# Reading a Thioredoxin Binder One Swap at a Time

The target is thioredoxin, from Hyellaceae.

Target sequence: MFSNVNEETFLEEVLQSSQPVLVHFWAPWCGLCRMIDPMLEQLQKSLDKPIKLVSINADDNFKLANAYRLRSLPTLLFFKDGSIQKRLDNFQGRDGVFSTIQHLIQQNQRVSG

Starting binder sequence: SPEEKFDFMDYIGLRRMARRKVEDEEKRKGIKLSEEEKQEKIDEIVKEYLKKNGLPLKLFKKYNQ

A model of the two together, with the target as the first chain:
Amino acid sequence: MFSNVNEETFLEEVLQSSQPVLVHFWAPWCGLCRMIDPMLEQLQKSLDKPIKLVSINADDNFKLANAYRLRSLPTLLFFKDGSIQKRLDNFQGRDGVFSTIQHLIQQNQRVSG
Amino acid sequence: SPEEKFDFMDYIGLRRMARRKVEDEEKRKGIKLSEEEKQEKIDEIVKEYLKKNGLPLKLFKKYNQ
Repeated sequence: MFSNVNEETFLEEVLQSSQPVLVHFWAPWCGLCRMIDPMLEQLQKSLDKPIKLVSINADDNFKLANAYRLRSLPTLLFFKDGSIQKRLDNFQGRDGVFSTIQHLIQQNQRVSG
Repeated sequence: SPEEKFDFMDYIGLRRMARRKVEDEEKRKGIKLSEEEKQEKIDEIVKEYLKKNGLPLKLFKKYNQ
């Protein structure tokens, strides 16, 4: 499930998280954004270790959107240990979105046997 | 050119200003619009702004995916 994060909670929920965090910037007027959350929730079910899913409304959180220099919506930022590991934006429709995100997350998760 | 300097964050700012105008009108008239109705009115204000400021309407389509 996605935690709704804003400018007051971002430090604690994202930068100080002990888990890797996938941040989804969205807005009510962004149609493509509606497909992202269900895809990420479905992906989460296939992971050995869940990641923290966070959503940020760019309309309500202008300073965060500006700080991360958004160029489009949706924008996904993958954080680990307080820093960005990967940025995904400028999506060209739905094709490959799920598999691209899946590979990103799995590459950053390892289970020691 | 003006359109080269108009970026995505400028677009979000414009939409936020337009939303404020719609919500101020709601208060003034004592009406409550649905979210769909608000977005339609916001879209109209955004398009008018682009036109009046010499910015191409293709920016609306580009950023309002």

Nothing below was measured: the structures and the binding outcomes alike are computed by a model.

## 1. Arg16 to Tyr

What happens when the binder's Arg16, on its first helix, becomes tyrosine? Predicted binding is reduced, and by a large margin, so the best design so far is still the starting one. The arginine side chain hydrogen-bonds to the backbone of the target's Asp59 and lies against the target's Phe62. The tyrosine keeps only a glancing touch on Asp59. The likely reason is the loss of both contacts, along with a positive charge that suits this acidic spot.

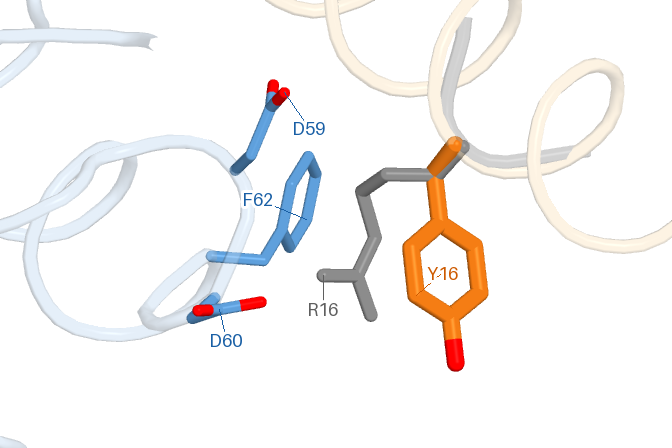
Arg16 to Tyr on the binder, old side chain in gray and new one in orange, with the target's Asp59, Asp60 and Phe62 in blue. Here and below, any dashes link polar atoms that lie close in one sampled model; some don't hold up in repeat predictions, and the text doesn't count them.

## 2. Gly13 to Met

Glycine has no side chain to offer. Does the binder gain if Gly13, also on the first helix, becomes methionine? Predicted binding is essentially unchanged, and the starting design remains the best so far. The glycine only grazes the target's Phe62, while the methionine rests firmly against it. That is a sensible meeting of two nonpolar groups, yet the prediction gives it no credit, and the contacts do not say why.

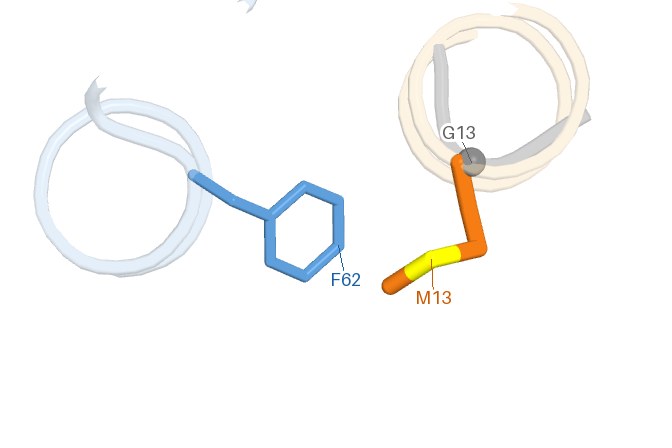
Gly13 to Met on the binder, shown with the target's Phe62.

## 3. Arg16 to Gln, Glu35 to Gln, Tyr63 to Asn

Suppose position 16 takes glutamine, which is polar but uncharged, while Glu35 on the second helix becomes glutamine and Tyr63 on the third becomes asparagine. How does the trio fare? It comes out behind in the prediction, though not drastically, and the best design so far is kept.

Gln16 still hydrogen-bonds through its side chain to the backbone of the target's Asp59 and still touches Phe62. Gln35 gives up a faint contact with the target's Pro28. Asn63 sits more firmly on the target's Trp29 than Tyr63 did, but drops a light touch on Arg71. Elsewhere, the binder's Arg19 gains a hydrogen bond to the backbone of Asp59, and its Gln65 loses a backbone-to-backbone one with Leu32. The missing charge at position 16 may matter, but three swaps together cannot settle it.

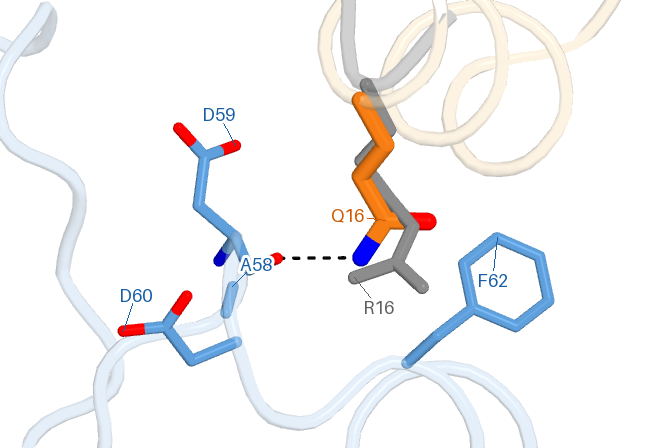
Arg16 to Gln on the binder, shown with the target's Ala58, Asp59, Asp60 and Phe62.

## 4. Tyr11 to Ala

How much can one aromatic ring be worth? Take Tyr11, on the first helix, and cut it back to alanine. The predicted effect is strongly negative, and the best design so far does not change. Tyr11 lies against the target's Trp29. With alanine there, the model no longer settles on a reliable way of docking the binder, so there are no new contacts to compare. This swap stands alone, so the inference is fairly direct: the tyrosine ring gives Trp29 a broad partner that alanine is too small to replace.

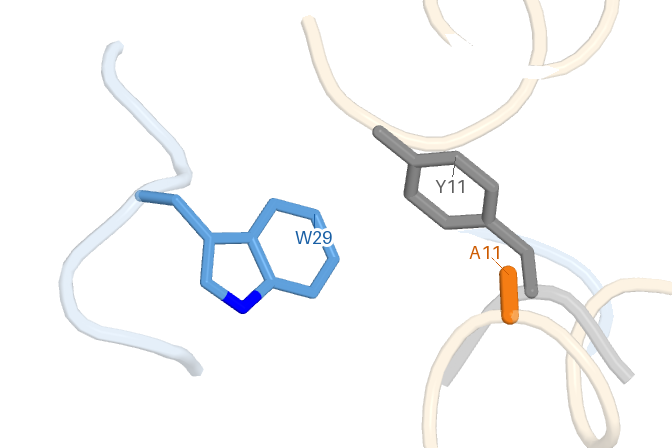
Tyr11 to Ala on the binder, shown with the target's Trp29.

## 5. Ile12 to Leu

Isoleucine and leucine contain the same atoms, branched differently. Can exchanging one for the other at position 12, on the first helix, make any difference? It does: predicted binding is improved, and the design with Leu12 becomes the best so far. Ile12 touches the target's Trp29 and Phe62. Leu12 keeps both and also reaches Ala58 and Asp59. Since size and polarity hardly change, the shape of the side chain is the probable reason.

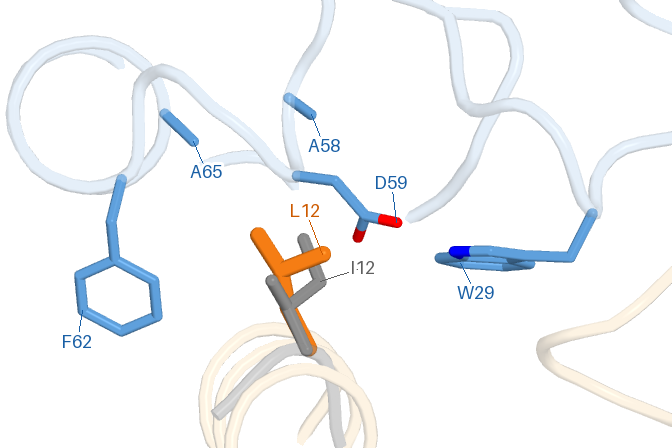
Ile12 to Leu on the binder, shown with the target's Trp29, Ala58, Asp59, Phe62 and Ala65.

## 6. Lys5 to Tyr, Glu36 to Lys, Lys52 to Glu

Now three swaps at once: Lys5 in a loop near the start of the chain, and Glu36 and Lys52 on the second helix. Should two reversed charges and a new ring matter? By the model, binding is about as likely as before, and the Leu12 design stays the best so far. None of the three positions has a steady contact with the target, before or after, which fits the flat result. The one change is elsewhere, where the binder's Gln65 settles against the target's Leu32.

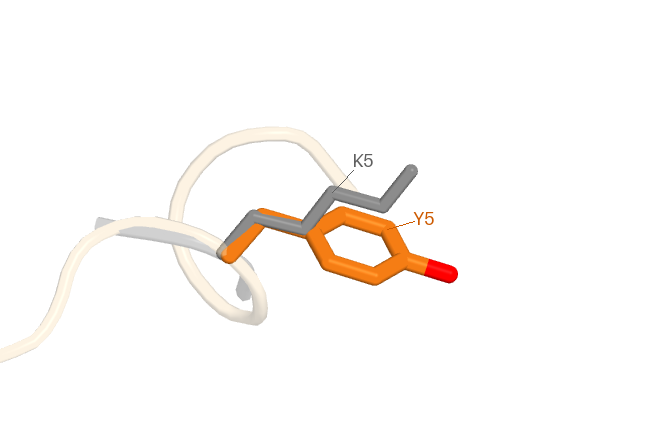
Lys5 to Tyr on the binder, with no target residue close enough to be drawn.

## 7. Arg15 to Leu, Arg16 to Trp, Arg19 to Leu

The first helix carries several arginines. What if three of them turn nonpolar together? The design is far less likely to bind, by the model, and the best design so far stands.

Before the swaps, Arg15 lies against the target's Trp29, Arg16 hydrogen-bonds to the backbone of Asp59 and touches Phe62, and Arg19 forms salt bridges with Asp59 and Asp60. Afterward the model finds no docking it trusts. Removing three positive charges beside two acidic residues is a plausible cause, but the trial cannot say which arginine counts most.

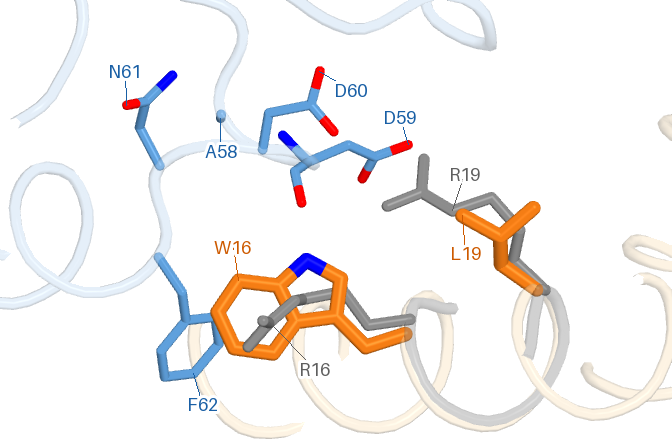
Arg16 to Trp and Arg19 to Leu on the binder, laid onto the earlier design's pose, with the target's Ala58, Asp59, Asp60, Asn61 and Phe62.

## 8. Phe8 to Leu, Met9 to Phe, Asn64 to Ala

Here nonpolar residues mostly replace nonpolar residues: Phe8 and Met9 on the first helix, with Asn64 on the third trimmed to alanine. Is keeping the greasy character enough? Evidently not in this combination, which falls far behind in the prediction and leaves the best design so far in place.

Phe8 spans the target's Trp29, Leu70, Arg71, Ser72 and Leu73. Met9 touches Phe62, Ala65 and Asn66, while Asn64 only brushes Trp29. The new version has no dependable pose. Side-chain size may be the issue, since Phe8 shrinks and Met9 gains a rigid ring, but the swaps cannot be separated.

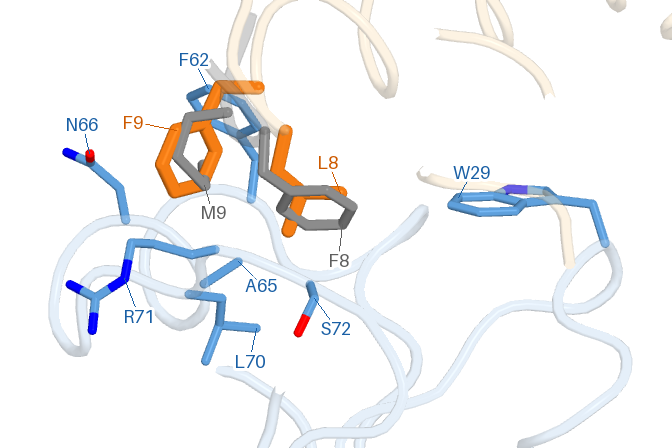
Phe8 to Leu and Met9 to Phe on the binder, shown with the target's Trp29, Phe62, Ala65, Asn66, Leu70, Arg71 and Ser72.

## 9. Gly13 to Met, beside Leu12

Gly13 to Met has been tried before, but with Ile12 next to it. Does Leu12 change the answer? No: predicted binding is again unchanged, and the best design so far is not replaced. As before, a faint touch on the target's Phe62 turns into a solid contact, and as before the contacts do not explain why this brings nothing.

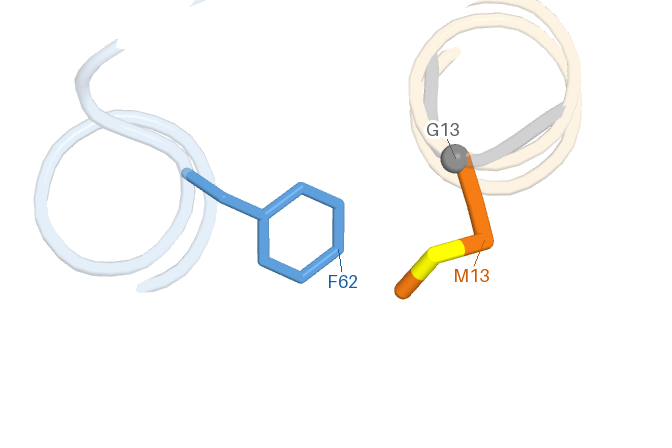
Gly13 to Met on the binder, shown with the target's Phe62.

## 10. Asn64 to Ile

Asn64, near the end of the third helix, lies close to a large aromatic residue of the target. Would a nonpolar side chain do better there? This swap is predicted to diminish binding, and the best design so far holds its place. Asn64 merely brushes the target's Trp29, whereas Ile64 presses against it. More contact accompanies a poorer prediction, and the contact list offers no reason.

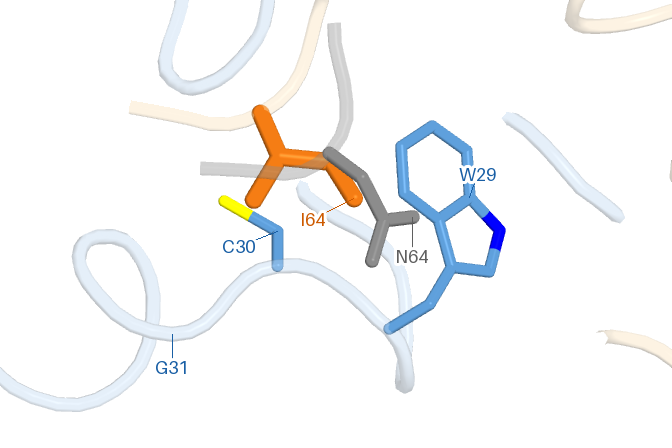
Asn64 to Ile on the binder, shown with the target's Trp29, Cys30 and Gly31.

## 11. Phe8 to Glu, Tyr11 to Leu, Gln65 to Glu

What if the first helix loses two aromatic rings, one to glutamate and one to leucine, while Gln65 at the chain's end also becomes glutamate? Predicted binding is sharply reduced, and the best design so far carries on.

Phe8 had covered Trp29 and the target's stretch from Leu70 to Leu73, and Tyr11 had rested on Trp29. Gln65 had only light touches on Gly31, Leu32, Leu73 and Phe91. No trustworthy pose remains. A charged glutamate is a poor match for the nonpolar residues Phe8 covers, which probably contributes, though the shares of the three swaps are unknown.

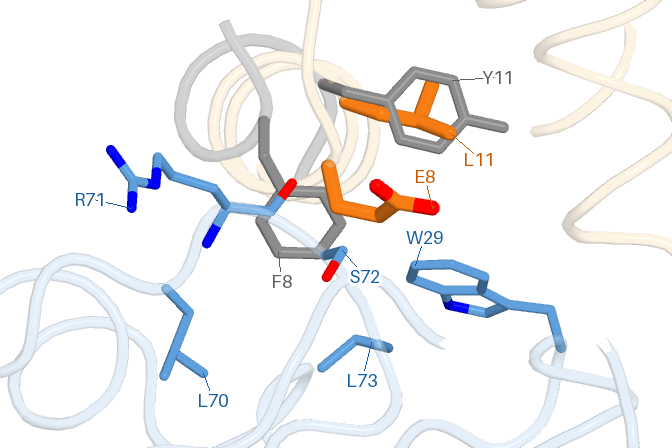
Phe8 to Glu and Tyr11 to Leu on the binder, shown with the target's Trp29, Leu70, Arg71, Ser72 and Leu73.

## 12. Gln39 to Ile, Lys52 to Glu, Leu55 to Ile

Can the second helix contribute more? Gln39 and Lys52 sit on it, and Leu55 is in the loop that follows. Swapped together, they come out ahead in the prediction, and the design carrying all three, plus Leu12, becomes the best so far. Gln39 only skims the target's Pro28 and Trp29, while Ile39 sits squarely against both. Positions 52 and 55 touch nothing on the target in either version. A nonpolar side chain beside proline and tryptophan is a tempting explanation, but this trial alone does not prove it.

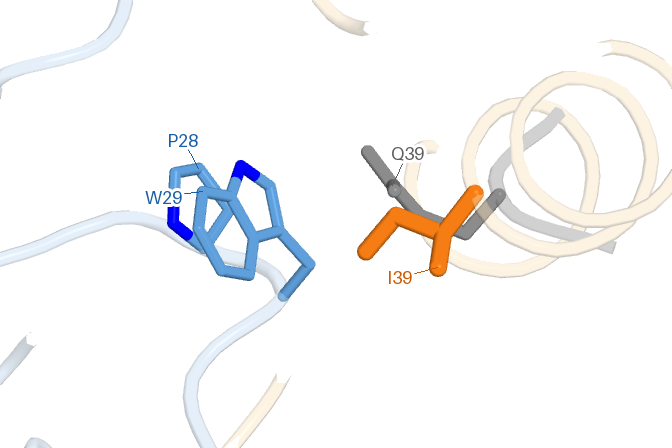
Gln39 to Ile on the binder, shown with the target's Pro28 and Trp29.

## 13. Arg19 to Glu, Glu35 to Lys, Ile39 to Phe

What if the charge at position 19, on the first helix, is reversed, while on the second helix Glu35 becomes lysine and Ile39 becomes phenylalanine? The trio is less likely to bind, by the model, and the best design so far is retained.

Arg19 had a salt bridge with the target's Asp59; Glu19 has no steady contact. Phe39 keeps Pro28 but leaves Trp29, and position 35 just grazes Pro28 either way. The binder's Arg16 picks up a side-chain hydrogen bond to the backbone of Asp59, which does not rescue the prediction. Like charges repel, so glutamate near Asp59 is a reasonable suspect, though not an isolated one.

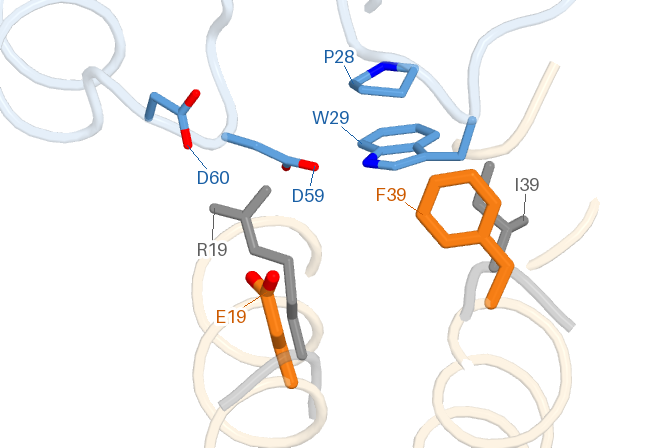
Ile39 to Phe and Arg19 to Glu on the binder, shown with the target's Pro28, Trp29, Asp59 and Asp60.

## 14. Ile39 to Gln

Was Ile39 the source of the earlier gain? Put glutamine back at that position alone, and see. Predicted binding is about the same, so the best design so far keeps its isoleucine. Gln39 stays against the target's Trp29 but lets go of Pro28. The isoleucine therefore does not clearly account for the gain, and as positions 52 and 55 touch nothing, the contacts leave that gain unexplained.

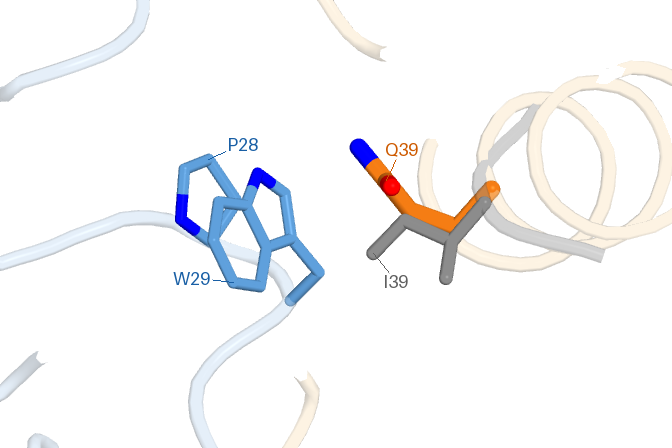
Ile39 to Gln on the binder, shown with the target's Pro28 and Trp29.

## 15. Met9 to Ala, Leu12 to Phe, Gly13 to Ala

Can a larger residue at position 12 make up for a smaller one at position 9, with Gly13 on the same helix becoming alanine? The predicted effect is heavily negative, and the best design so far is untouched.

Phe12 keeps the target's Trp29, Ala58 and Phe62 and adds Asp59 and Ala65. Ala9, however, has no steady contact, where Met9 had reached Phe62, Ala65 and Asn66. Ala13 loses even the glycine's slight touch on Phe62. The short alanine at position 9 looks like the likeliest cost, but the trial does not isolate it.

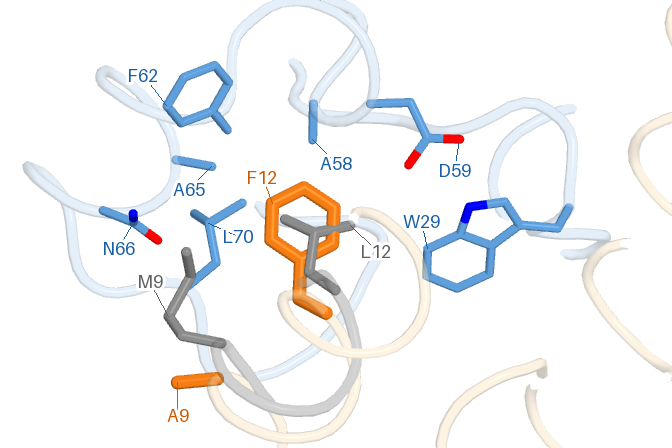
Leu12 to Phe and Met9 to Ala on the binder, shown with the target's Trp29, Ala58, Asp59, Phe62, Ala65, Asn66 and Leu70.

## 16. Asp7 to Glu, Phe8 to Val, Gln65 to Arg

Asp7 lies in the loop just before the first helix, Phe8 begins the helix's contacts, and Gln65 ends the chain. Do these swaps, two of them conservative, leave binding intact? Far from it: predicted binding is greatly reduced, and the best design so far remains.

Asp7 had a salt bridge with the target's Arg69, and Glu7 does not form it, despite having the same charge. Val8 still touches Leu70 through Leu73 but no longer Trp29. Arg65 makes only light contacts, as Gln65 did. Ile39 also loses Pro28 and Trp29, while Leu12 gains Asp59 and Tyr63 gains Trp29 and a backbone-to-backbone hydrogen bond with Cys30. Valine's smaller size, without a ring, may explain part of the drop.

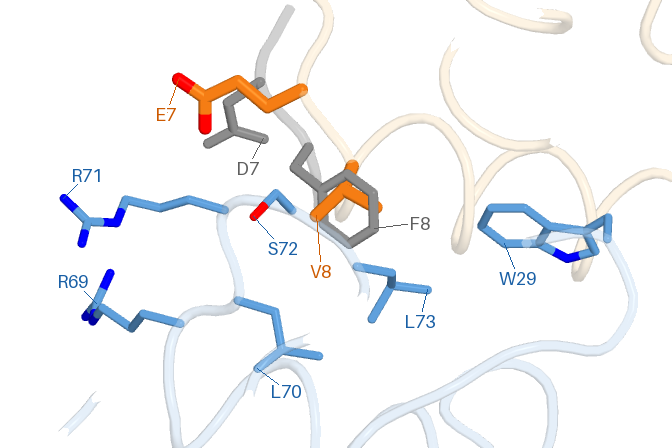
Phe8 to Val and Asp7 to Glu on the binder, shown with the target's Trp29, Arg69, Leu70, Arg71, Ser72 and Leu73.

## 17. Arg19 to His

Is histidine basic enough to stand in for Arg19? The single swap comes out behind in the prediction, and the best design so far still has its arginine. The salt bridge with the target's Asp59 disappears, and His19 has no steady contact. Arg16 gains a side-chain hydrogen bond to the backbone of Asp59, while Ile39 loses Pro28. Histidine is shorter and mostly uncharged at neutral pH, which probably makes it a weaker partner for an aspartate.

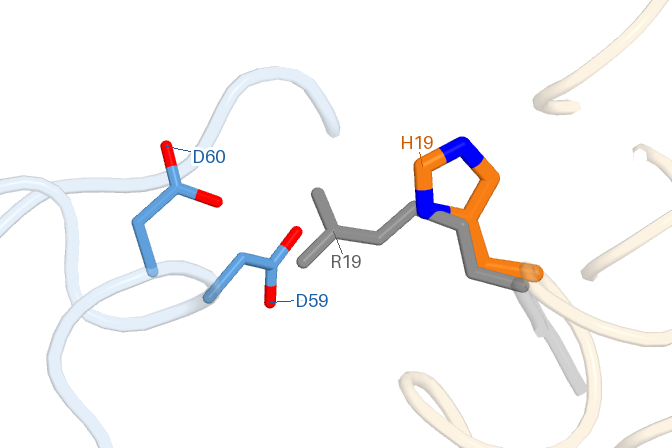
Arg19 to His on the binder, shown with the target's Asp59 and Asp60.

## 18. Met9 to Ile, Arg19 to Asn, Gln65 to Ile

What if position 9 stays nonpolar, position 19 stays polar but gives up its charge, and the chain's last residue turns greasy? Predicted binding is reduced, and the best design so far is not displaced. Ile9 holds on to the target's Phe62, Ala65 and Asn66, and Ile65 now rests on Leu32. Asn19, though, loses the salt bridge with Asp59. That missing charge is the plainest candidate, in keeping with the histidine result, but the other two swaps may also play a part.

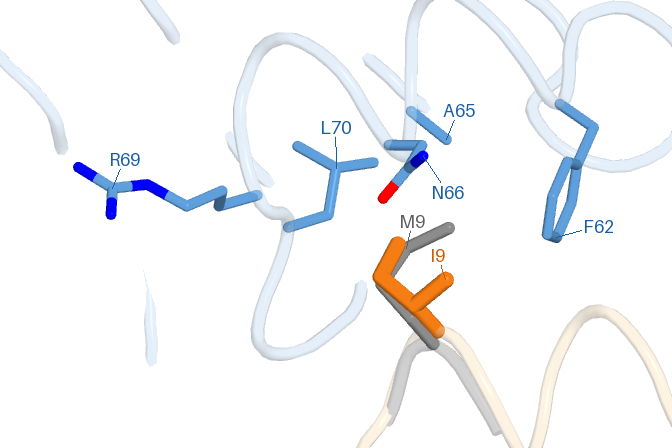
Met9 to Ile on the binder, shown with the target's Phe62, Ala65, Asn66, Arg69 and Leu70.

## The best design overall

The best design overall is the one from trial 12. It differs from the start by Ile12 to Leu, Gln39 to Ile, Lys52 to Glu and Leu55 to Ile, and is predicted to bind far better than the start.

Final binder sequence: SPEEKFDFMDYLGLRRMARRKVEDEEKRKGIKLSEEEKIEKIDEIVKEYLKENGIPLKLFKKYNQ

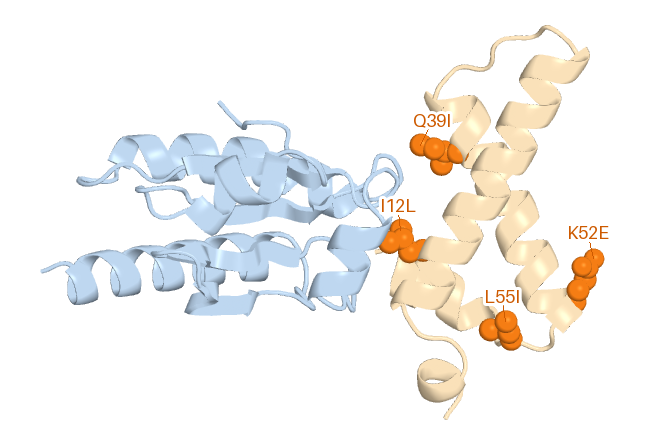
The whole final complex, target in pale blue and binder in pale orange, with the side chains that differ from the start as orange spheres.

## What this target wants from a binder

The predictions favor a first helix that is nonpolar toward the target's Trp29 and Phe62 and positively charged toward Asp59. The firmest lessons come from single swaps. Position 11 wants an aromatic ring against Trp29, and alanine is far too small. Position 12 favors leucine over isoleucine. Position 16 favors arginine over tyrosine, and position 19 favors arginine over histidine; every other residue tried at these two positions also falls behind, though always in company.

Other lessons are more tentative, because the swaps came in groups. Phe8 seems worth keeping across Trp29 and Leu70 to Leu73, as does Met9 beside Phe62, Ala65 and Asn66. Asp7 pairs with Arg69, and glutamate in its place loses that bridge. Position 39 tolerates isoleucine or glutamine equally well.

What should be avoided? Chiefly, giving up positive charge near Asp59, shrinking the side chains that cover Trp29, and assuming that more contact means better binding. Methionine at position 13 adds contact for no predicted gain, and isoleucine at position 64 adds contact while the prediction worsens.